Designing a minibinder against the phosphocarrier protein HPr

A binder for this site on HPr, a phosphocarrier protein from Planctomycetota, must solve two chemical problems at once. It has to cover the target's greasy A19, V23, V50, L51 and L54 while accommodating polar and charged neighbors such as H18, R20, D49 and T55. Burying hydrocarbon is favorable, but burying a charge without a partner is costly. Nothing here was measured: the structures and outcomes all come from a predictive model.

The target sequence is: MDKSATRRVVVSRPTGLHARPCVAVATMARRFRSKIKVRCHRQTVDASDVLQLLTLGAGQGTELVLLADGPDAEEALDALEQLFANDFVLPETFGKSAGGE

The starting binder, 66 residues long, is: NLEEEERRRMINRMIELVERYLPPREARRIKRVLRKMEEEEPDEEFFEMLRIIEEAIKERIRRRLR

The two are predicted to dock like this:
């Protein structure tokens, strides 16, 4: 059955939730089967939609609520919470540290 | 500077799309974001991010026109 989860995160970047963080959040959110939303005050947007994320306009220090509903809800929010904590660096699966260069 | 001109042209093109095809409230929100991006220092990923945003705008327009 589907699960639901919530997490609170804080935008720590001085520039706020601008284009780079929003792209990273959307990229991470699309990896999961759960529907993931981000709430800022009265506004709730789809975490997989870059345009909706950009329109939040969340500044430094803003608290956001991550909401997930689906079979992998907890895993999704764990990944997103870490993304916020790690300055929006996407996980290793895309960055090859050994590069072969 | 050529990169500043290209950034400006891409952003202006996107602004034109949202003004023409999206509801006024949504268009205003997206334009605000694009104008703030225009003030940012471009880096290696900046233009790729603009392309991603432009594709998202086009997709939103397609959904609205149906």
């Amino acid at each position: 059955m589907d699960k639901s989860a919530t997490r609170r995160v804080v935008v720590s970047r001085p520039t706020g939730l601008h284009a780079r963080p929003c792209v990273a959040v959307a990229t991470m959110a699309r990896r999961f089967r759960s529907k993931i939303k981000v709430r800022c005050h009265r506004q709730t947007v789809d975490a997989s939609d870059v345009l909706q994320l950009l329109t939040l306009g969340a500044g430094q220090g803003t608290e956001l609520v991550l909401l997930a509903d689906g079979p992998d809800a907890e895993e999704a929010l764990d990944a997103l919470e870490q993304l916020f904590a790690n300055d929006f660096v996407l996980p290793e699966t895309f960055g090859k540290s050994a590069g072969g260069e | 500077n050529l990169e500043e001109e290209e950034r400006r042209r891409m952003i202006n093109r996107m602004i034109e799309l949202v003004e023409r095809y999206l509801p006024p409230r949504e268009a205003r929100r997206i334009k605000r974001v694009l104008r703030k991006m225009e003030e940012e220092e471009p880096d290696e990923e900046f233009f790729e991010m603009l392309r991603i945003i432009e594709e998202a705008i086009k997709e939103r327009i397609r959904r609205r026109l149906r």

The binder meets the target with its second and third helices. Each round mutates the parent sequence, meaning the best design so far, and is judged against it.

In the binder's third helix, I52 grazes target V23 and V50, and I53 rests against target L54. What happens with I52M and I53M? Predicted affinity falls, and the model cannot place the binder with confidence. Flexible methionine may fit less snugly than branched isoleucine, though either mutation could be responsible.

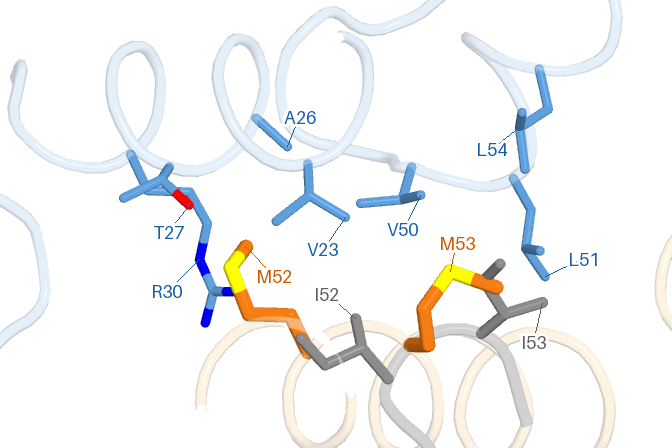
I52M and I53M near target V23, V50, L51 and L54, with old side chains in gray, new ones in orange and target residues in blue. Dashes in these pictures mark polar contacts in a single prediction; only those that persist from model to model count as bonds in the text.

Binder R29 lies against target T55, and A56 against target L51. How do R29N and A56P fare? The pair is predicted to be harmful, again leaving the binding position uncertain. Proline breaks a helix's backbone hydrogen bonding, making A56P the likelier cause.

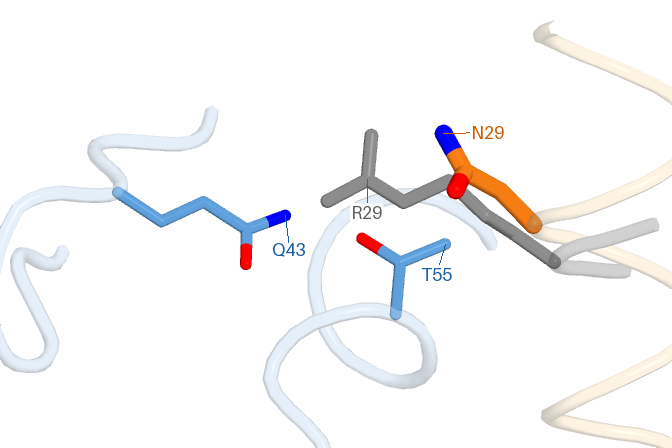
R29N with target Q43 and T55.

Binder V33 and I53 both touch target L54. What if they become V33A and I53K? This variant scores far below the parent, with no reliable docking. Lysine probably brings an unpaired charge onto a greasy surface, although the two mutations are not separated here.

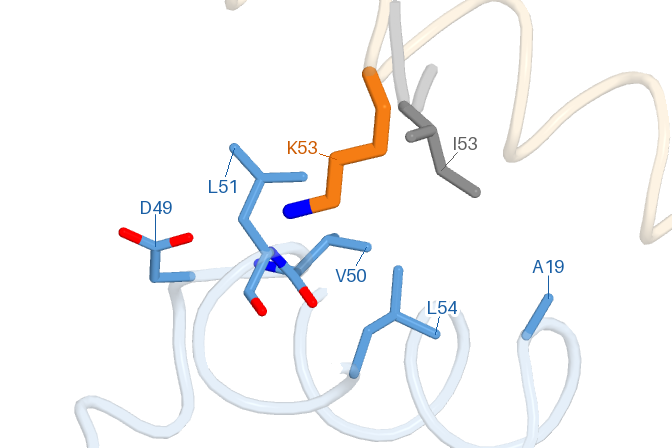
I53K, overlaid on the earlier design's pose, with target A19, V50, L51 and L54.

Binder I30 only brushes target L51 and T55. What does I30L do alongside V33A, beside target L54? Predicted affinity rises, and this becomes the parent sequence. L30 settles against target L51, L54 and T55, and A33 still touches L54, although binder D43 loses its salt bridge to target R20. The smaller alanine may make room for leucine. Its presence here also points toward I53K as the previous round's problem.

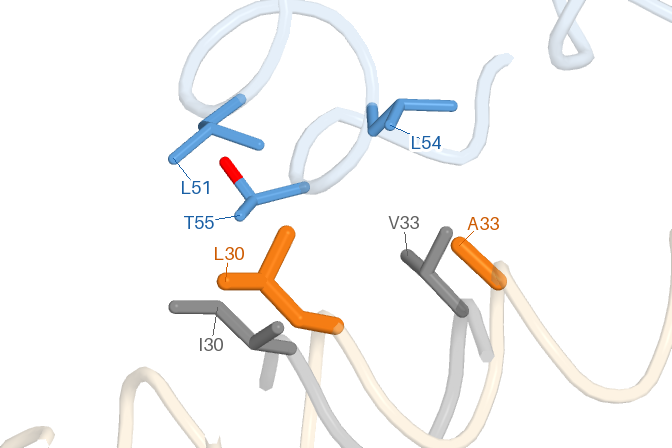
I30L and V33A with target L51, L54 and T55.

Neither R32 nor L34 of the binder holds a lasting contact with the target. Can R32K and L34F matter? They are predicted to be helpful, and both are kept. K32 stays clear, F34 skims target L54, and binder M37 now reaches L54 too. The larger ring may firm up the local packing, but neither mutation is tested alone.

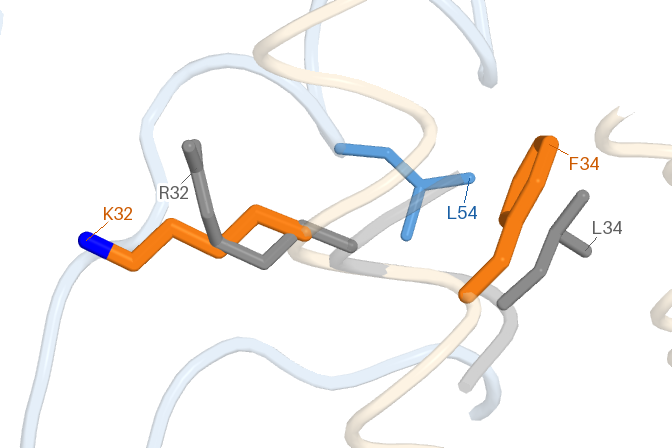
L34F and R32K with target L54.

Binder M49 leans on target R20. What follows from trimming it with M49A? The result is expected to be a stronger binder and becomes the parent. A49 nestles against target A19 and V23, while binder E40 gains contact with target H18 and a hydrogen bond to the backbone of A19. Removing bulk seems to let the surfaces approach more closely.

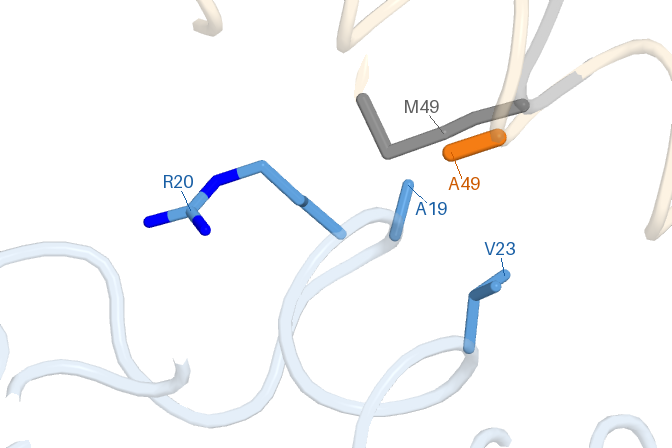
M49A with target A19, R20 and V23.

Binder E40 now hydrogen-bonds to target H18 and the A19 backbone, while I53 touches target A19, V23, V50 and L54. What about E40L with I53M? Predicted affinity falls sharply. L40 touches target T15 and H18 but cannot make those bonds, and M53 loses V23. Binder M37 also leaves target L54, and R60 leaves target L51. Lost polar pairing and looser packing could both contribute.

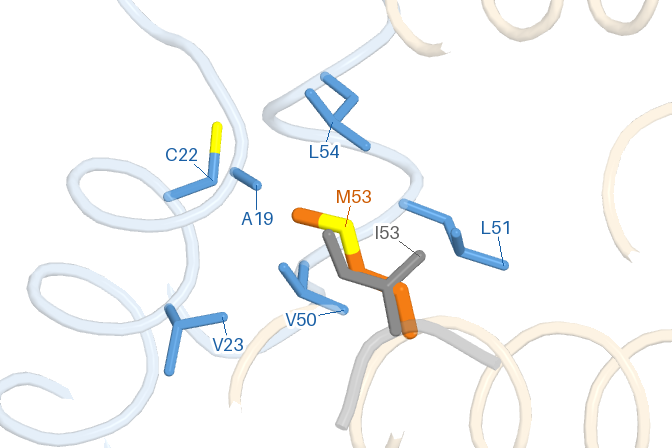
I53M with target A19, V23, V50 and L54.

Binder L30 covers target L51 and T55, and A49 meets target A19 and V23. How does the interface respond to L30D and A49I? The pair is predicted to be very harmful. D30 scarcely reaches its former partners, while I49 keeps its neighbors and adds target R20. Aspartate is a poor match for a leucine surface, and isoleucine may restore unwanted bulk.

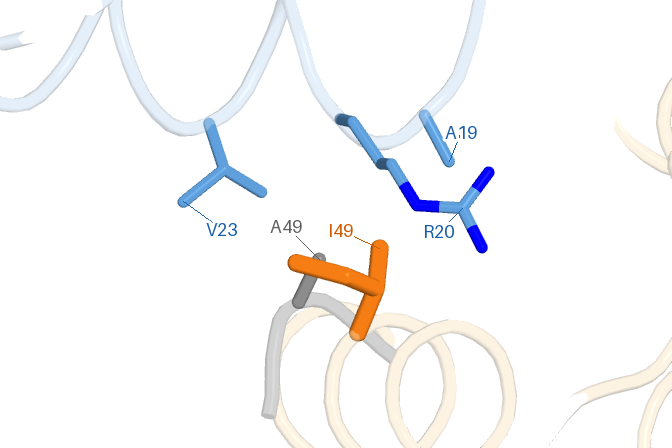
A49I with target A19, R20 and V23.

Binder N1, at the chain's tip, and E48, in the third helix, have no regular partners on the target. What comes of N1S and E48K? The variant scores above the parent and replaces it. Neither new residue engages the target, so the contacts do not explain the gain.

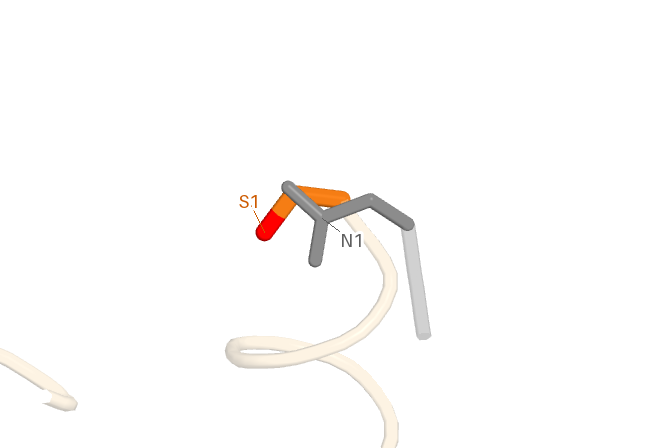
N1S, with no target residue near enough to show.

Binder R29 still rests on target T55. Does R29K change anything? It is predicted to be harmless but no improvement, so arginine stays. Lysine keeps the contact, suggesting that either long, positively charged side chain serves.

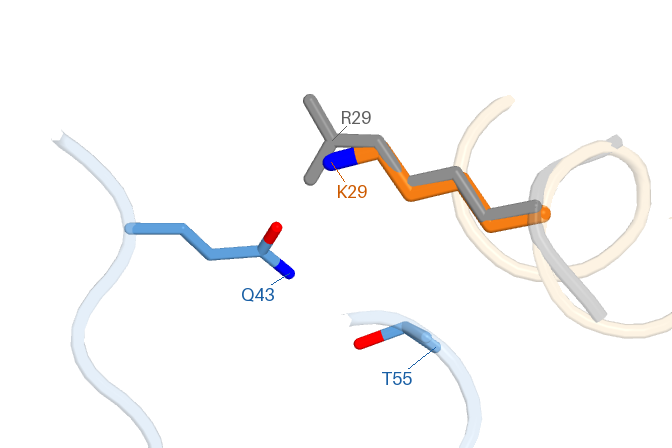
R29K with target Q43 and T55.

Binder F46 sits against target A19, whereas L65 makes no steady contact. What do F46T and L65Q bring? The variant is expected to be a weaker binder. Neither new residue holds on to the target, and threonine is probably too short to replace the ring.

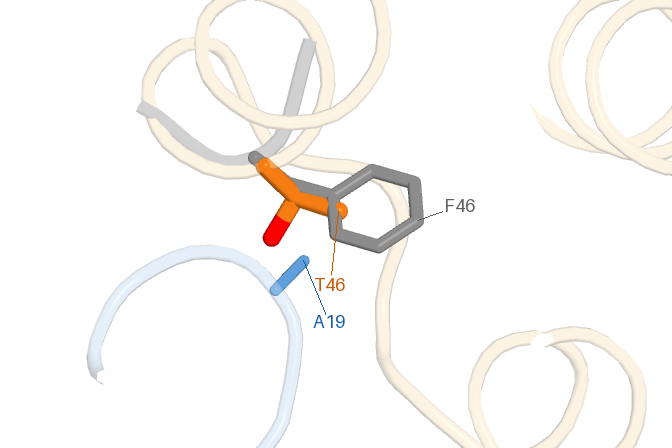
F46T, from the variant with L65Q, and target A19.

What if F46T, again replacing the ring beside target A19, is paired with M10L, in the binder's first helix and out of contact? Predicted affinity falls. T46 lacks the A19 contact and L10 adds none, although binder L30 gains target L54 and E40 hydrogen-bonds to target T15. Two losses sharing F46T suggest that the phenylalanine matters.

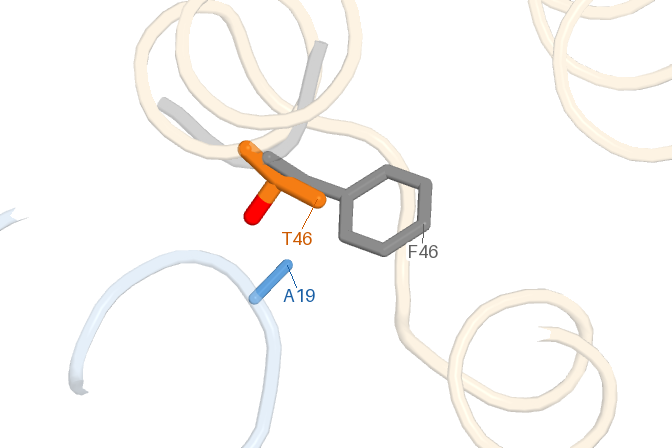
F46T, from the variant with M10L, and target A19.

Binder R29 touches target T55, and I53 touches target A19, V23 and L54. How do the aromatic replacements R29F and I53Y perform? They score far below the parent. F29 loses T55. Y53 hydrogen-bonds to the target's A19 backbone and reaches V50 and L51, but leaves L54. The binder shifts, pulling L30 off target T55 and R60 off target D49 and L51. Tyrosine may be too large here, so that its new bond comes at the expense of the wider fit.

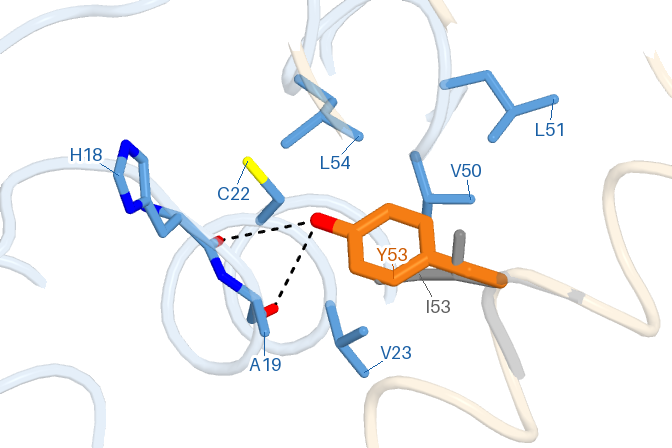
I53Y with target A19, V23, V50, L51 and L54.

Binder E39 lightly touches target T15, and L50 just reaches target A19. What is the effect of E39D and L50R? Predicted affinity falls steeply. Both contacts vanish, but they seem too slight to explain so much. L50 may also support the binder's own helix packing, which a charge could disturb.

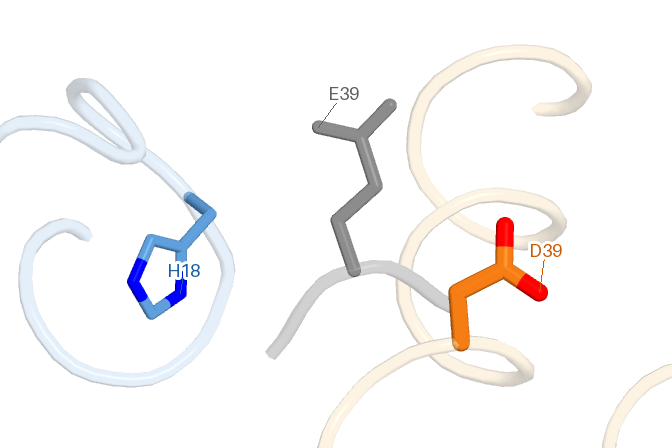
E39D with target H18.

Binder R60 forms a salt bridge with target D49 and lies along target L51. What happens when R60M joins L50Q, which replaces the leucine grazing target A19? The combination is predicted to be very harmful. M60 keeps L51 but has no charge to pair with D49. Q50 loses A19, and binder M37 loses target L54.

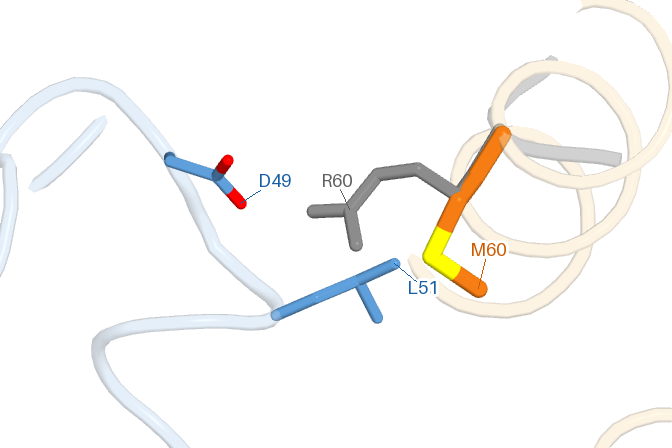
R60M with target D49 and L51.

And what does L50Q, at that glancing contact with target A19, do alone? It scores below the parent, though less severely. The A19 contact and binder M37's contact with target L54 disappear again, consistent with a supporting role for a nonpolar residue at 50. The comparison suggests that R60M causes the extra damage, probably through the lost salt bridge.

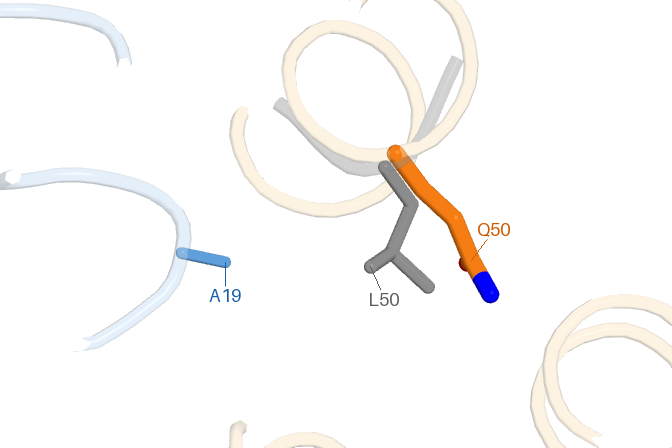
L50Q with target A19.

The best design overall carries N1S, I30L, R32K, V33A, L34F, E48K and M49A. It is expected to be a much stronger binder than the start, and its interface is modelled with confidence.

Its sequence is: SLEEEERRRMINRMIELVERYLPPREARRLKKAFRKMEEEEPDEEFFKALRIIEEAIKERIRRRLR

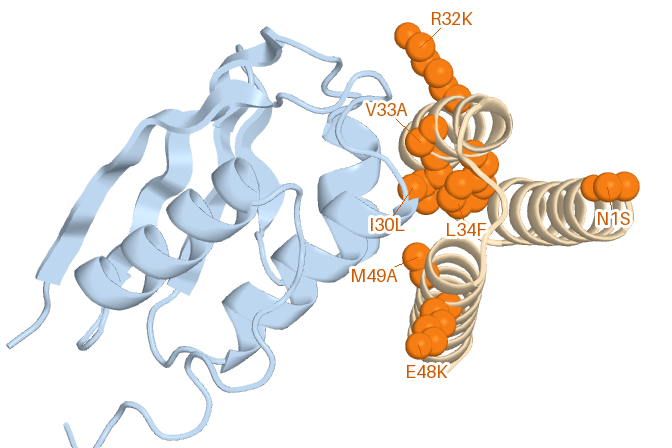
The final complex, with the target in pale blue, the binder in pale orange and side chains that differ from the start as orange spheres.

For this target, the predictions favor a close-fitting nonpolar center. Binder I53 spans target A19, V23 and L54, with L30, M37, F46, I52, A56 and I57 covering the surrounding surface. Alanine suits binder position 49, and also 33 when paired with L30, while L50 appears to support the fit. The polar target residues favor specific partners: binder R60 for D49, E40 for H18 and the A19 backbone, and arginine or lysine at 29 for T55.

The predictions disfavor charge at binder positions 30 and 53, polar residues at 46 and 50, bulk at 49, and proline within the contact helix. Every variant replacing I53 scores below its parent. Most of these warnings come from paired mutations, so the firmest lessons are those with a direct comparison: alanine at 49, leucine at 50 and arginine at 60.